The binder covered a patch on a rhodanese domain-containing protein from Oceanospirillum multiglobuliferum, made up of the N-terminal helical stretch, nearby loops, a short strand and the end of a later helix. The structures and binding effects here were all computed rather than measured, so however reasonable they look, they remain predictions.

Target sequence: MSDQQLLSDESLFNHAGYRIKNYRAPVPSIAPYATTLSTAELQQAIKEDEVLLIDVLPTPFRAGKFIDTADHKNIPNSNWLPNTGKGVLDPFTSAYFAKKLHELTAGNRQHKLVFYCKTDCWMSWNACRRAAEEGYQNILWYSEGIDGWQKAGLPLVSAQSIQP

Starting minibinder, 77 residues: RKYTKEEQEKSKKMFERFLKKYLKKWKSGKMTRKEYERAARLQIRLDKIFFKLQGVENGDELIKEREKELEEILKKN

A model of the two together, with the target as the first chain:
Amino acid sequence: MSDQQLLSDESLFNHAGYRIKNYRAPVPSIAPYATTLSTAELQQAIKEDEVLLIDVLPTPFRAGKFIDTADHKNIPNSNWLPNTGKGVLDPFTSAYFAKKLHELTAGNRQHKLVFYCKTDCWMSWNACRRAAEEGYQNILWYSEGIDGWQKAGLPLVSAQSIQP
Amino acid sequence: RKYTKEEQEKSKKMFERFLKKYLKKWKSGKMTRKEYERAARLQIRLDKIFFKLQGVENGDELIKEREKELEEILKKN
Repeated sequence: MSDQQLLSDESLFNHAGYRIKNYRAPVPSIAPYATTLSTAELQQAIKEDEVLLIDVLPTPFRAGKFIDTADHKNIPNSNWLPNTGKGVLDPFTSAYFAKKLHELTAGNRQHKLVFYCKTDCWMSWNACRRAAEEGYQNILWYSEGIDGWQKAGLPLVSAQSIQP
Repeated sequence: RKYTKEEQEKSKKMFERFLKKYLKKWKSGKMTRKEYERAARLQIRLDKIFFKLQGVENGDELIKEREKELEEILKKN
């Protein structure tokens, strides 16, 4: 399916250009305003650069805390910011995303941010646009996500969410 | 609806930063000319779709400006 076809059903997006339905579906070759990385390119970026790895996969939120599910694993040294890849964020989640990115970058809008989720997952695609709208200027997208990392034989570790 | 001047400038800066990052990849040999052009045209298409969804009245004009900017870069390199 071409990139054009994947973007053609306007009902799947809101007026701000975020995906709001069917998050687990084939994704296009780029995310808004982001550089797409292969697994090899991500490995090189981790080795050579100070990059922040941001996992946006969802988890339940109860009583002011994210509930880290026992089976969720992600790329070593990731920052797991749950639920921040949804197309529409409630005010709490929107503020959480902005605050945690600010803290992680120490306010540096040029810091390299790598957003990922899973293969065929639109949530990291959304997060790229959201970060760009907030003024971050060095946005990288790892479109293959956890599945691509695992397929390459690379280690995953138990994930820990960053609490509010 | 009409984009404010501030919204137009922000959108344009976001696009220009994207082109600059991809140009650096092309110049460093990490991306071919063909891959650069494809990525740039896809971003222009995303902007066109987003302008349509947002109801931006001068969206077609803004897209033509971005296509022209891309053509200038391709011509110079």

Two binder helices formed the interface. Helix 1 lay along target residues Tyr33 to Thr35 and Ala132 to Ile139, while helix 2 crossed the target's Ile30 to Tyr33 loop and N-terminal region. Each variant was made from, and compared with, the best design so far, which I call the template.

The first variant combined Tyr3Trp, Ile49Gln and Arg66His. Ile49, in helix 2, had rested against target Leu7, while Tyr3 in a loop and Arg66 in helix 3 had no lasting contacts. It was predicted to bind much more tightly and became the template. Gln49 hydrogen-bonded to the Leu7 backbone, and the other two positions still did not engage the target. An amide satisfying a backbone polar group was a plausible reason, though no variant isolated it.

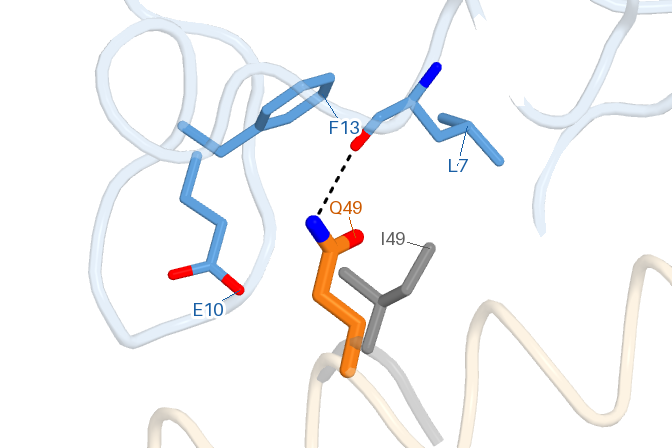
Ile49Gln beside target Leu7, Glu10 and Phe13, with the old side chain gray, the new one orange and target residues blue. In every panel, a dashed line is a polar contact in that particular model; some don't hold up in repeat predictions, and the text doesn't count them.

Next came Lys10His, Leu46Phe and Phe50Trp. Lys10, in helix 1, had formed a salt bridge and a backbone hydrogen bond with target Glu133. In helix 2, Leu46 had nestled among target Leu7, Ile30, Pro32 and Trp125, and Phe50 had touched Ala16. This was a far poorer predicted binder, and the model could not place it reliably. Larger rings may have crowded the interface, and histidine would be a shorter, mostly neutral partner for glutamate.

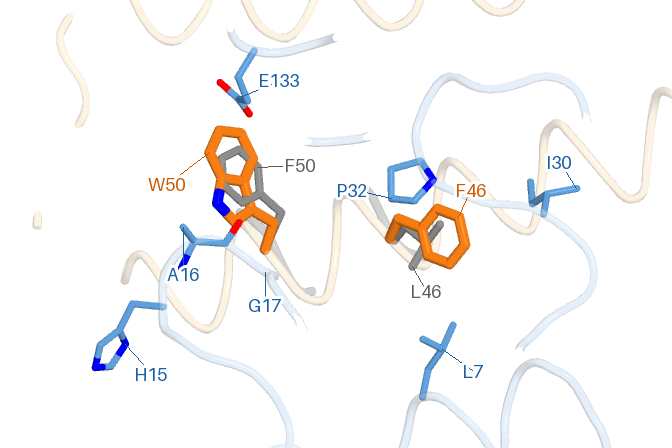
Leu46Phe and Phe50Trp near target Leu7, Ala16, Ile30 and Pro32.

Arg17Lys, Lys21Ala and Gln43Asn followed. In helix 1, Arg17 had leaned on target Gln137 and Lys21 had hydrogen-bonded to Asn138, while Gln43 in helix 2 had lain against target Tyr33 and bonded to its backbone. Together the mutations were predicted to weaken binding greatly, leaving no trustworthy bound structure. Asparagine may have been too short to reach that backbone, and alanine had no side-chain donor to offer.

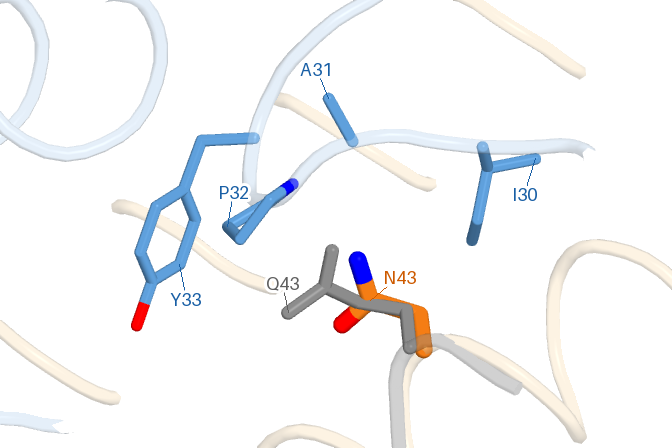
Gln43Asn at the target loop from Ile30 to Tyr33.

Phe15Ile, made alone, changed a helix 1 residue that had only grazed target Tyr33. It was expected to enhance affinity and was carried forward. Ile15 was just as peripheral, but binder Met14 now touched target Glu133, Phe18 reached target Ala34, and Arg38 formed a salt bridge with target Asp3, although Lys25 lost a hydrogen bond. The benefit was presumably indirect, with the smaller side chain letting the helices settle differently.

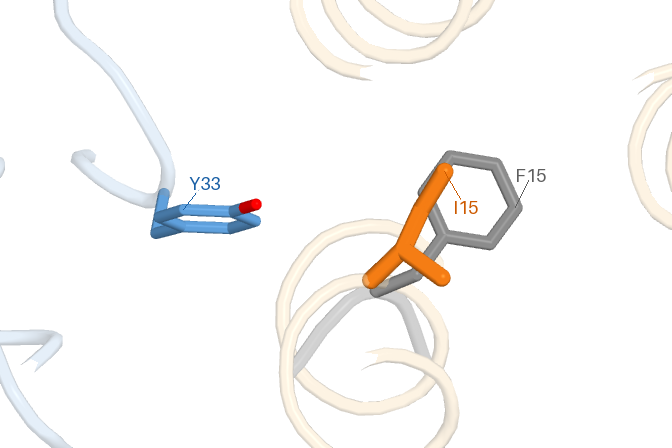
Phe15Ile with target Tyr33.

Arg17Asn, Leu46Ile and Phe50Leu replaced the residues facing target Gln137, the hydrophobic patch around Ile30, and Ala16, respectively. The result was a better predicted binder, which became the template. Asn17 hydrogen-bonded to the Gln137 backbone, Ile46 kept target Ile30 and Pro32 while giving up Leu7 and Trp125, and Leu50 still met Ala16. Binder Leu42 and Arg45 also gained contact with target Gln4. Less bulk may have seated helix 2 better, but the new hydrogen bond could equally have contributed.

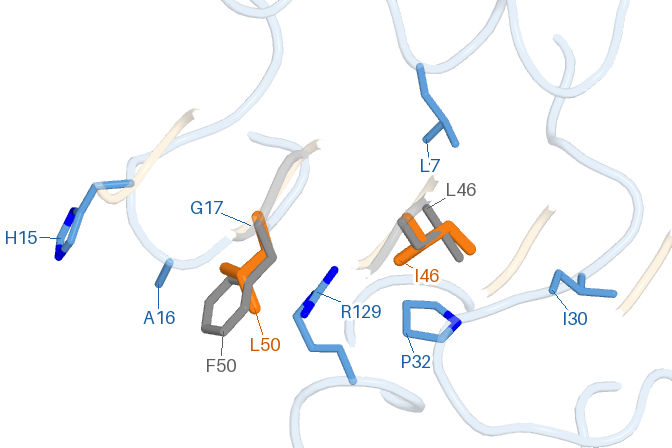
Leu46Ile and Phe50Leu among target Leu7, Ala16, Ile30 and Pro32.

Gln43Leu changed only the glutamine bonded to the target's Tyr33 backbone. The variant was predicted to bind much more weakly. Leu43 still touched Tyr33, but the hydrogen bond was gone, as was the salt bridge from binder Arg38 to target Asp3. Packing alone apparently could not replace a polar partner for this backbone.

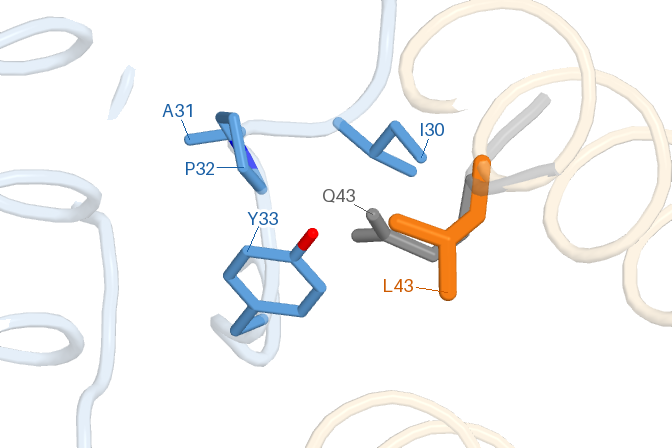
Gln43Leu next to target Ile30, Ala31, Pro32 and Tyr33.

Another variant carried Lys10Ile, Lys52Arg and Gln54Glu. Lys10 had paired with target Glu133, and near the end of helix 2, Lys52 had paired with target Glu10 and Gln54 had bonded to the His15 backbone. These mutations were expected to reduce affinity sharply. Ile10 made no lasting contact, while Arg52 and Glu54 merely brushed their partners. Losing polar anchors on both helices probably explained the drop.

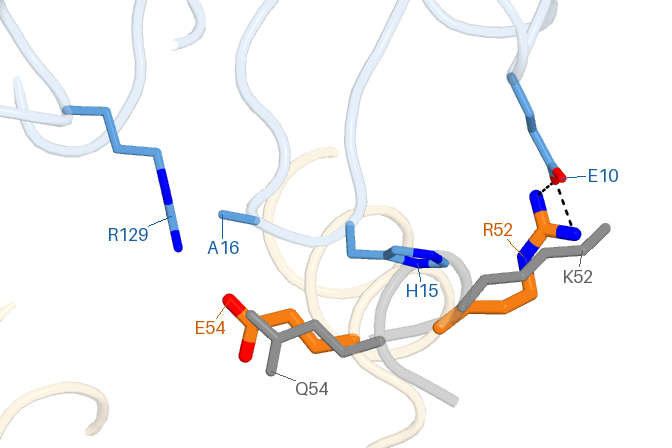
Gln54Glu and Lys52Arg with target Glu10, His15, Ala16 and Arg129.

Gln54Glu was also combined with Phe18Tyr and Ala39Phe. Phe18, in helix 1, had sat against target Ile30, Tyr33 and Ala34, Ala39 in helix 2 had scarcely reached Ile30, and Gln54 had held the His15 backbone. By the model, this variant was far less likely to bind. Tyr18 gained a hydrogen bond to the Ala34 backbone but left Ile30, which Phe39 now touched. Glu54 again lacked the His15 hydrogen bond, making it a suspect, since a carboxylate cannot donate one as an amide can.

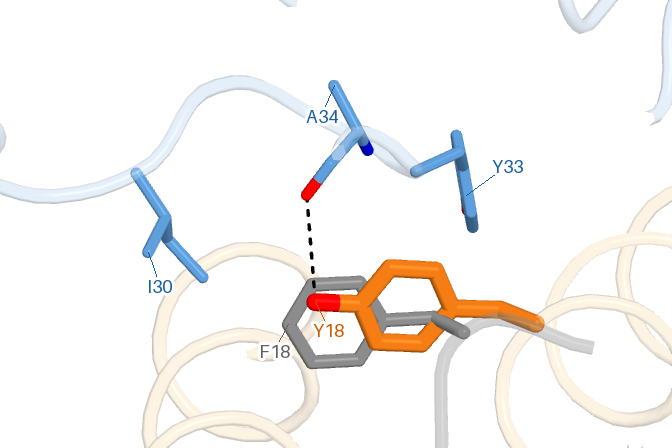
Phe18Tyr beside target Ile30, Tyr33 and Ala34.

Asn17Lys, Phe18Met and Gln49Ile altered that same ring and the amides bonded to the backbones of target Gln137 and Leu7. Binding was predicted to weaken severely, and no dependable complex emerged. The loss of those amides and of the flat aromatic surface were both plausible causes, but could not be separated.

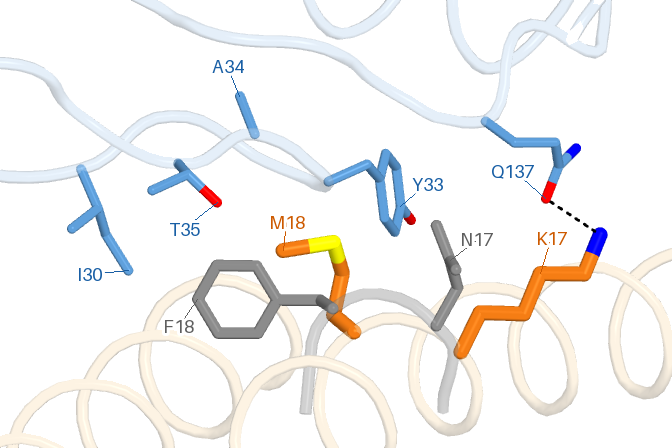
Phe18Met and Asn17Lys near target Ile30, Tyr33, Ala34 and Gln137.

Lys10His, Asp47Phe and Gln54Ser came next. Asp47, midway along helix 2, had touched and hydrogen-bonded to target Tyr33, while Lys10 and Gln54 had held target Glu133 and His15. The model rated this variant much less likely to bind and left its position uncertain. Each mutation put a polar contact at risk, and phenylalanine also added considerable bulk.

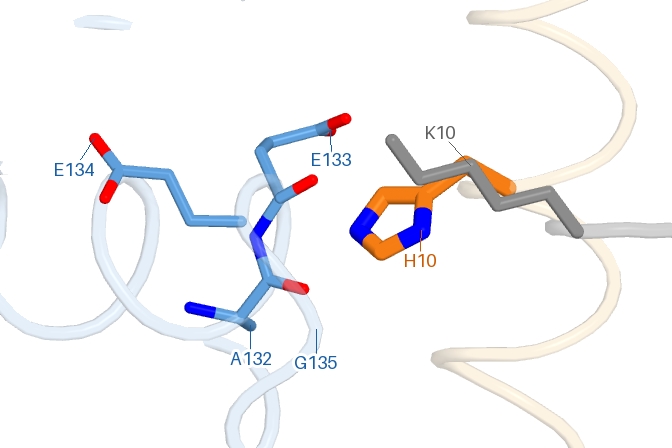
Lys10His near target Ala132 to Gly135, with the variant laid onto the earlier design's pose.

Asp47Ala then changed that partner of target Tyr33 by itself. It was expected to reduce affinity greatly, and the binder had no reliable placement. With no other mutation present, this pointed to Asp47 as an anchor, probably through its carboxylate accepting a hydrogen bond from the tyrosine hydroxyl.

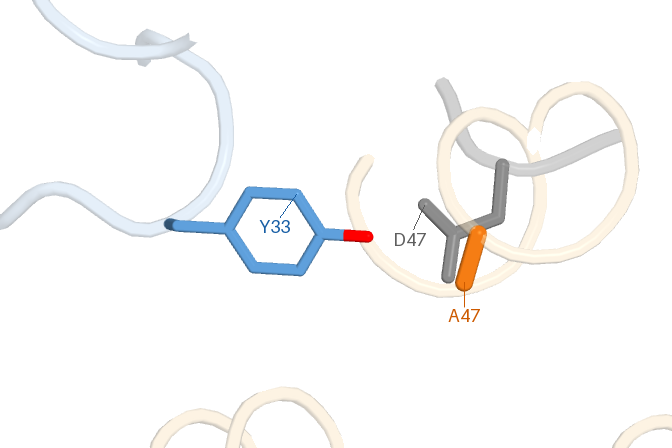
Asp47Ala opposite target Tyr33.

Gln43Arg, Arg45Ile and Gln54Ser all lay in helix 2. The glutamines had bonded to the backbones of target Tyr33 and His15, and Arg45 had stretched over target Gln4 and Leu7. A far poorer predicted binder resulted, with no structure certain enough to read contacts from. Arginine joined asparagine and leucine in suggesting that position 43 needed glutamine's particular length and polarity, though only leucine was tested alone.

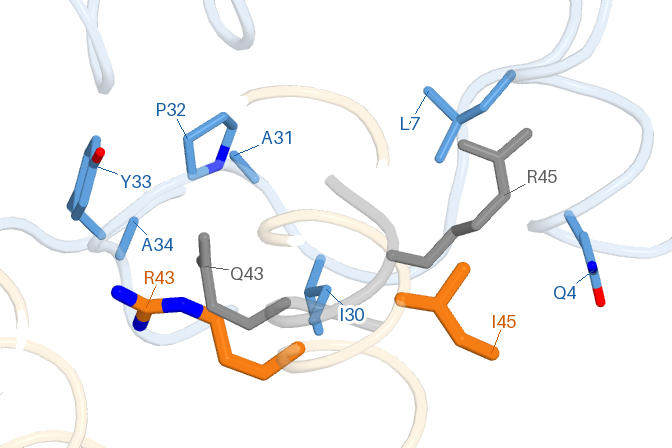
Gln43Arg and Arg45Ile with target Gln4, Leu7 and Ile30 to Ala34.

Asn17Glu, Leu42Phe and Asp47Asn were made together. Leu42, in helix 2, had contacted target Asp3, Gln4 and Ile30, while Asn17 and Asp47 had bonded to target Gln137 and Tyr33. This variant was predicted to bind far more weakly. Asn47 kept a hydrogen bond to Tyr33 and Phe42 reached target Leu7 and Pro28, but Glu17 hardly met Gln137, and binder Phe18 lost Ile30 and Ala34. Those helix 1 losses may have outweighed new hydrogen bonds to target Thr35 and Ser29, or the charge at position 47 may have mattered. The contacts did not settle which.

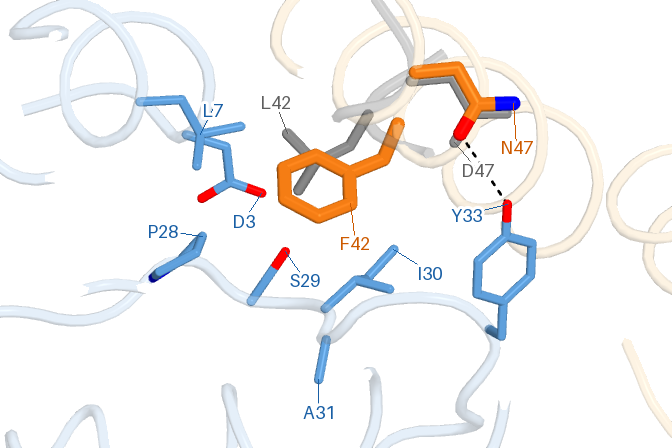
Leu42Phe and Asp47Asn among target Asp3, Leu7, Pro28, Ile30 and Tyr33.

Asn17Asp was tried with Ala39Leu and Leu53Val. Asn17 had held the target's Gln137 backbone, Ala39 had skimmed Ile30, and Leu53 in helix 2 had lain against target Glu10 and His15. The combination was predicted to weaken binding substantially, and the binder shifted on the target. Leu39 met Thr35, Val53 touched Glu10 and Phe13, and Asp17 lacked the backbone bond. Binder Lys10 also lost its salt bridge. Extra bulk at position 39 may have helped displace the helices.

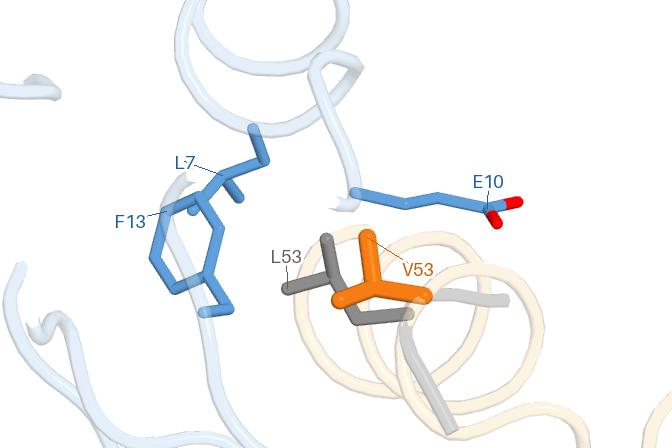
Leu53Val near target Leu7, Glu10 and Phe13, with the old binder laid onto the new pose.

Arg38Gln, Leu50Tyr and Leu53Glu changed helix 2 residues that had, in turn, formed a salt bridge with target Asp3, touched Ala16, and rested on Glu10 and His15. The variant was much less likely to bind, by the model, which found no convincing arrangement. Plausibly Glu53 repelled Glu10, tyrosine fitted poorly beside Ala16, and neutral glutamine could not replace the salt bridge.

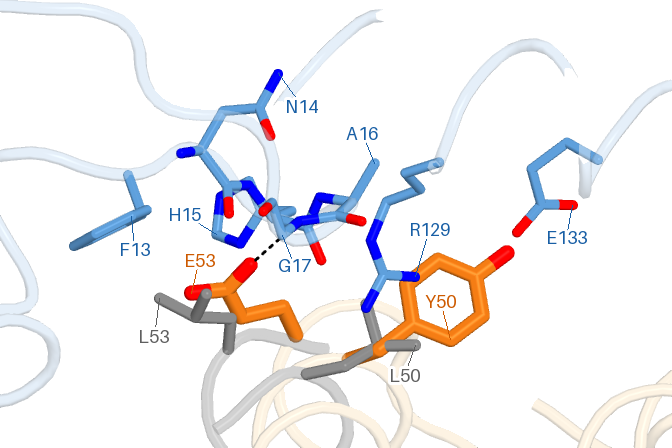
Leu53Glu and Leu50Tyr beside target Phe13 to Gly17, Arg129 and Glu133.

The best design overall was the fifth variant, a far better predicted binder than the start, with a confidently modelled interface. It carried Tyr3Trp, Phe15Ile, Arg17Asn, Leu46Ile, Ile49Gln, Phe50Leu and Arg66His.

Final sequence: RKWTKEEQEKSKKMIENFLKKYLKKWKSGKMTRKEYERAARLQIRIDKQLFKLQGVENGDELIKEHEKELEEILKKN

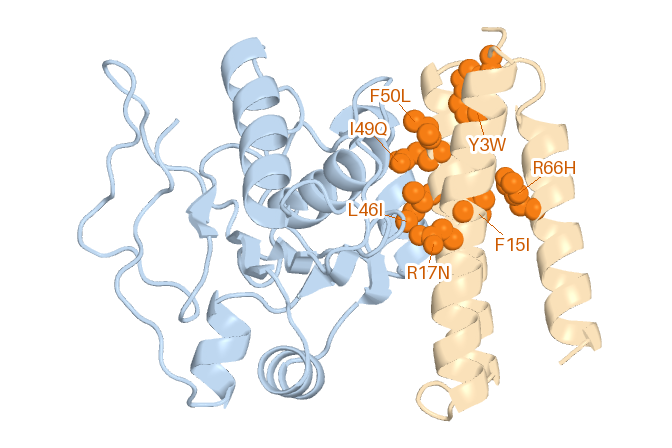
The final complex, with the target pale blue, the binder pale orange and side chains that differ from the start as orange spheres.

The predictions favored a binder that surrounded target Tyr33 with both polar and hydrophobic partners. Single mutations gave the clearest evidence, supporting Gln43 for its backbone, Asp47 for its side chain, and isoleucine over phenylalanine at the peripheral position 15. Binder Met14 and Phe18 supplied packing there, while the aliphatic Leu42, Ile46, Leu50 and Leu53 lined helix 2.

On the less direct evidence of combined mutations, the predictions also favored amides at binder Asn17, Gln49 and Gln54 to meet the target's backbone, and positive charges at Lys10, Arg38 and Lys52 opposite target Glu133, Asp3 and Glu10. They argued against removing the hydrogen bonds at positions 43 and 47 and, more tentatively, against acids at 17, 53 and 54, added bulk at 39, and aromatic rings at 42, 46 and 50.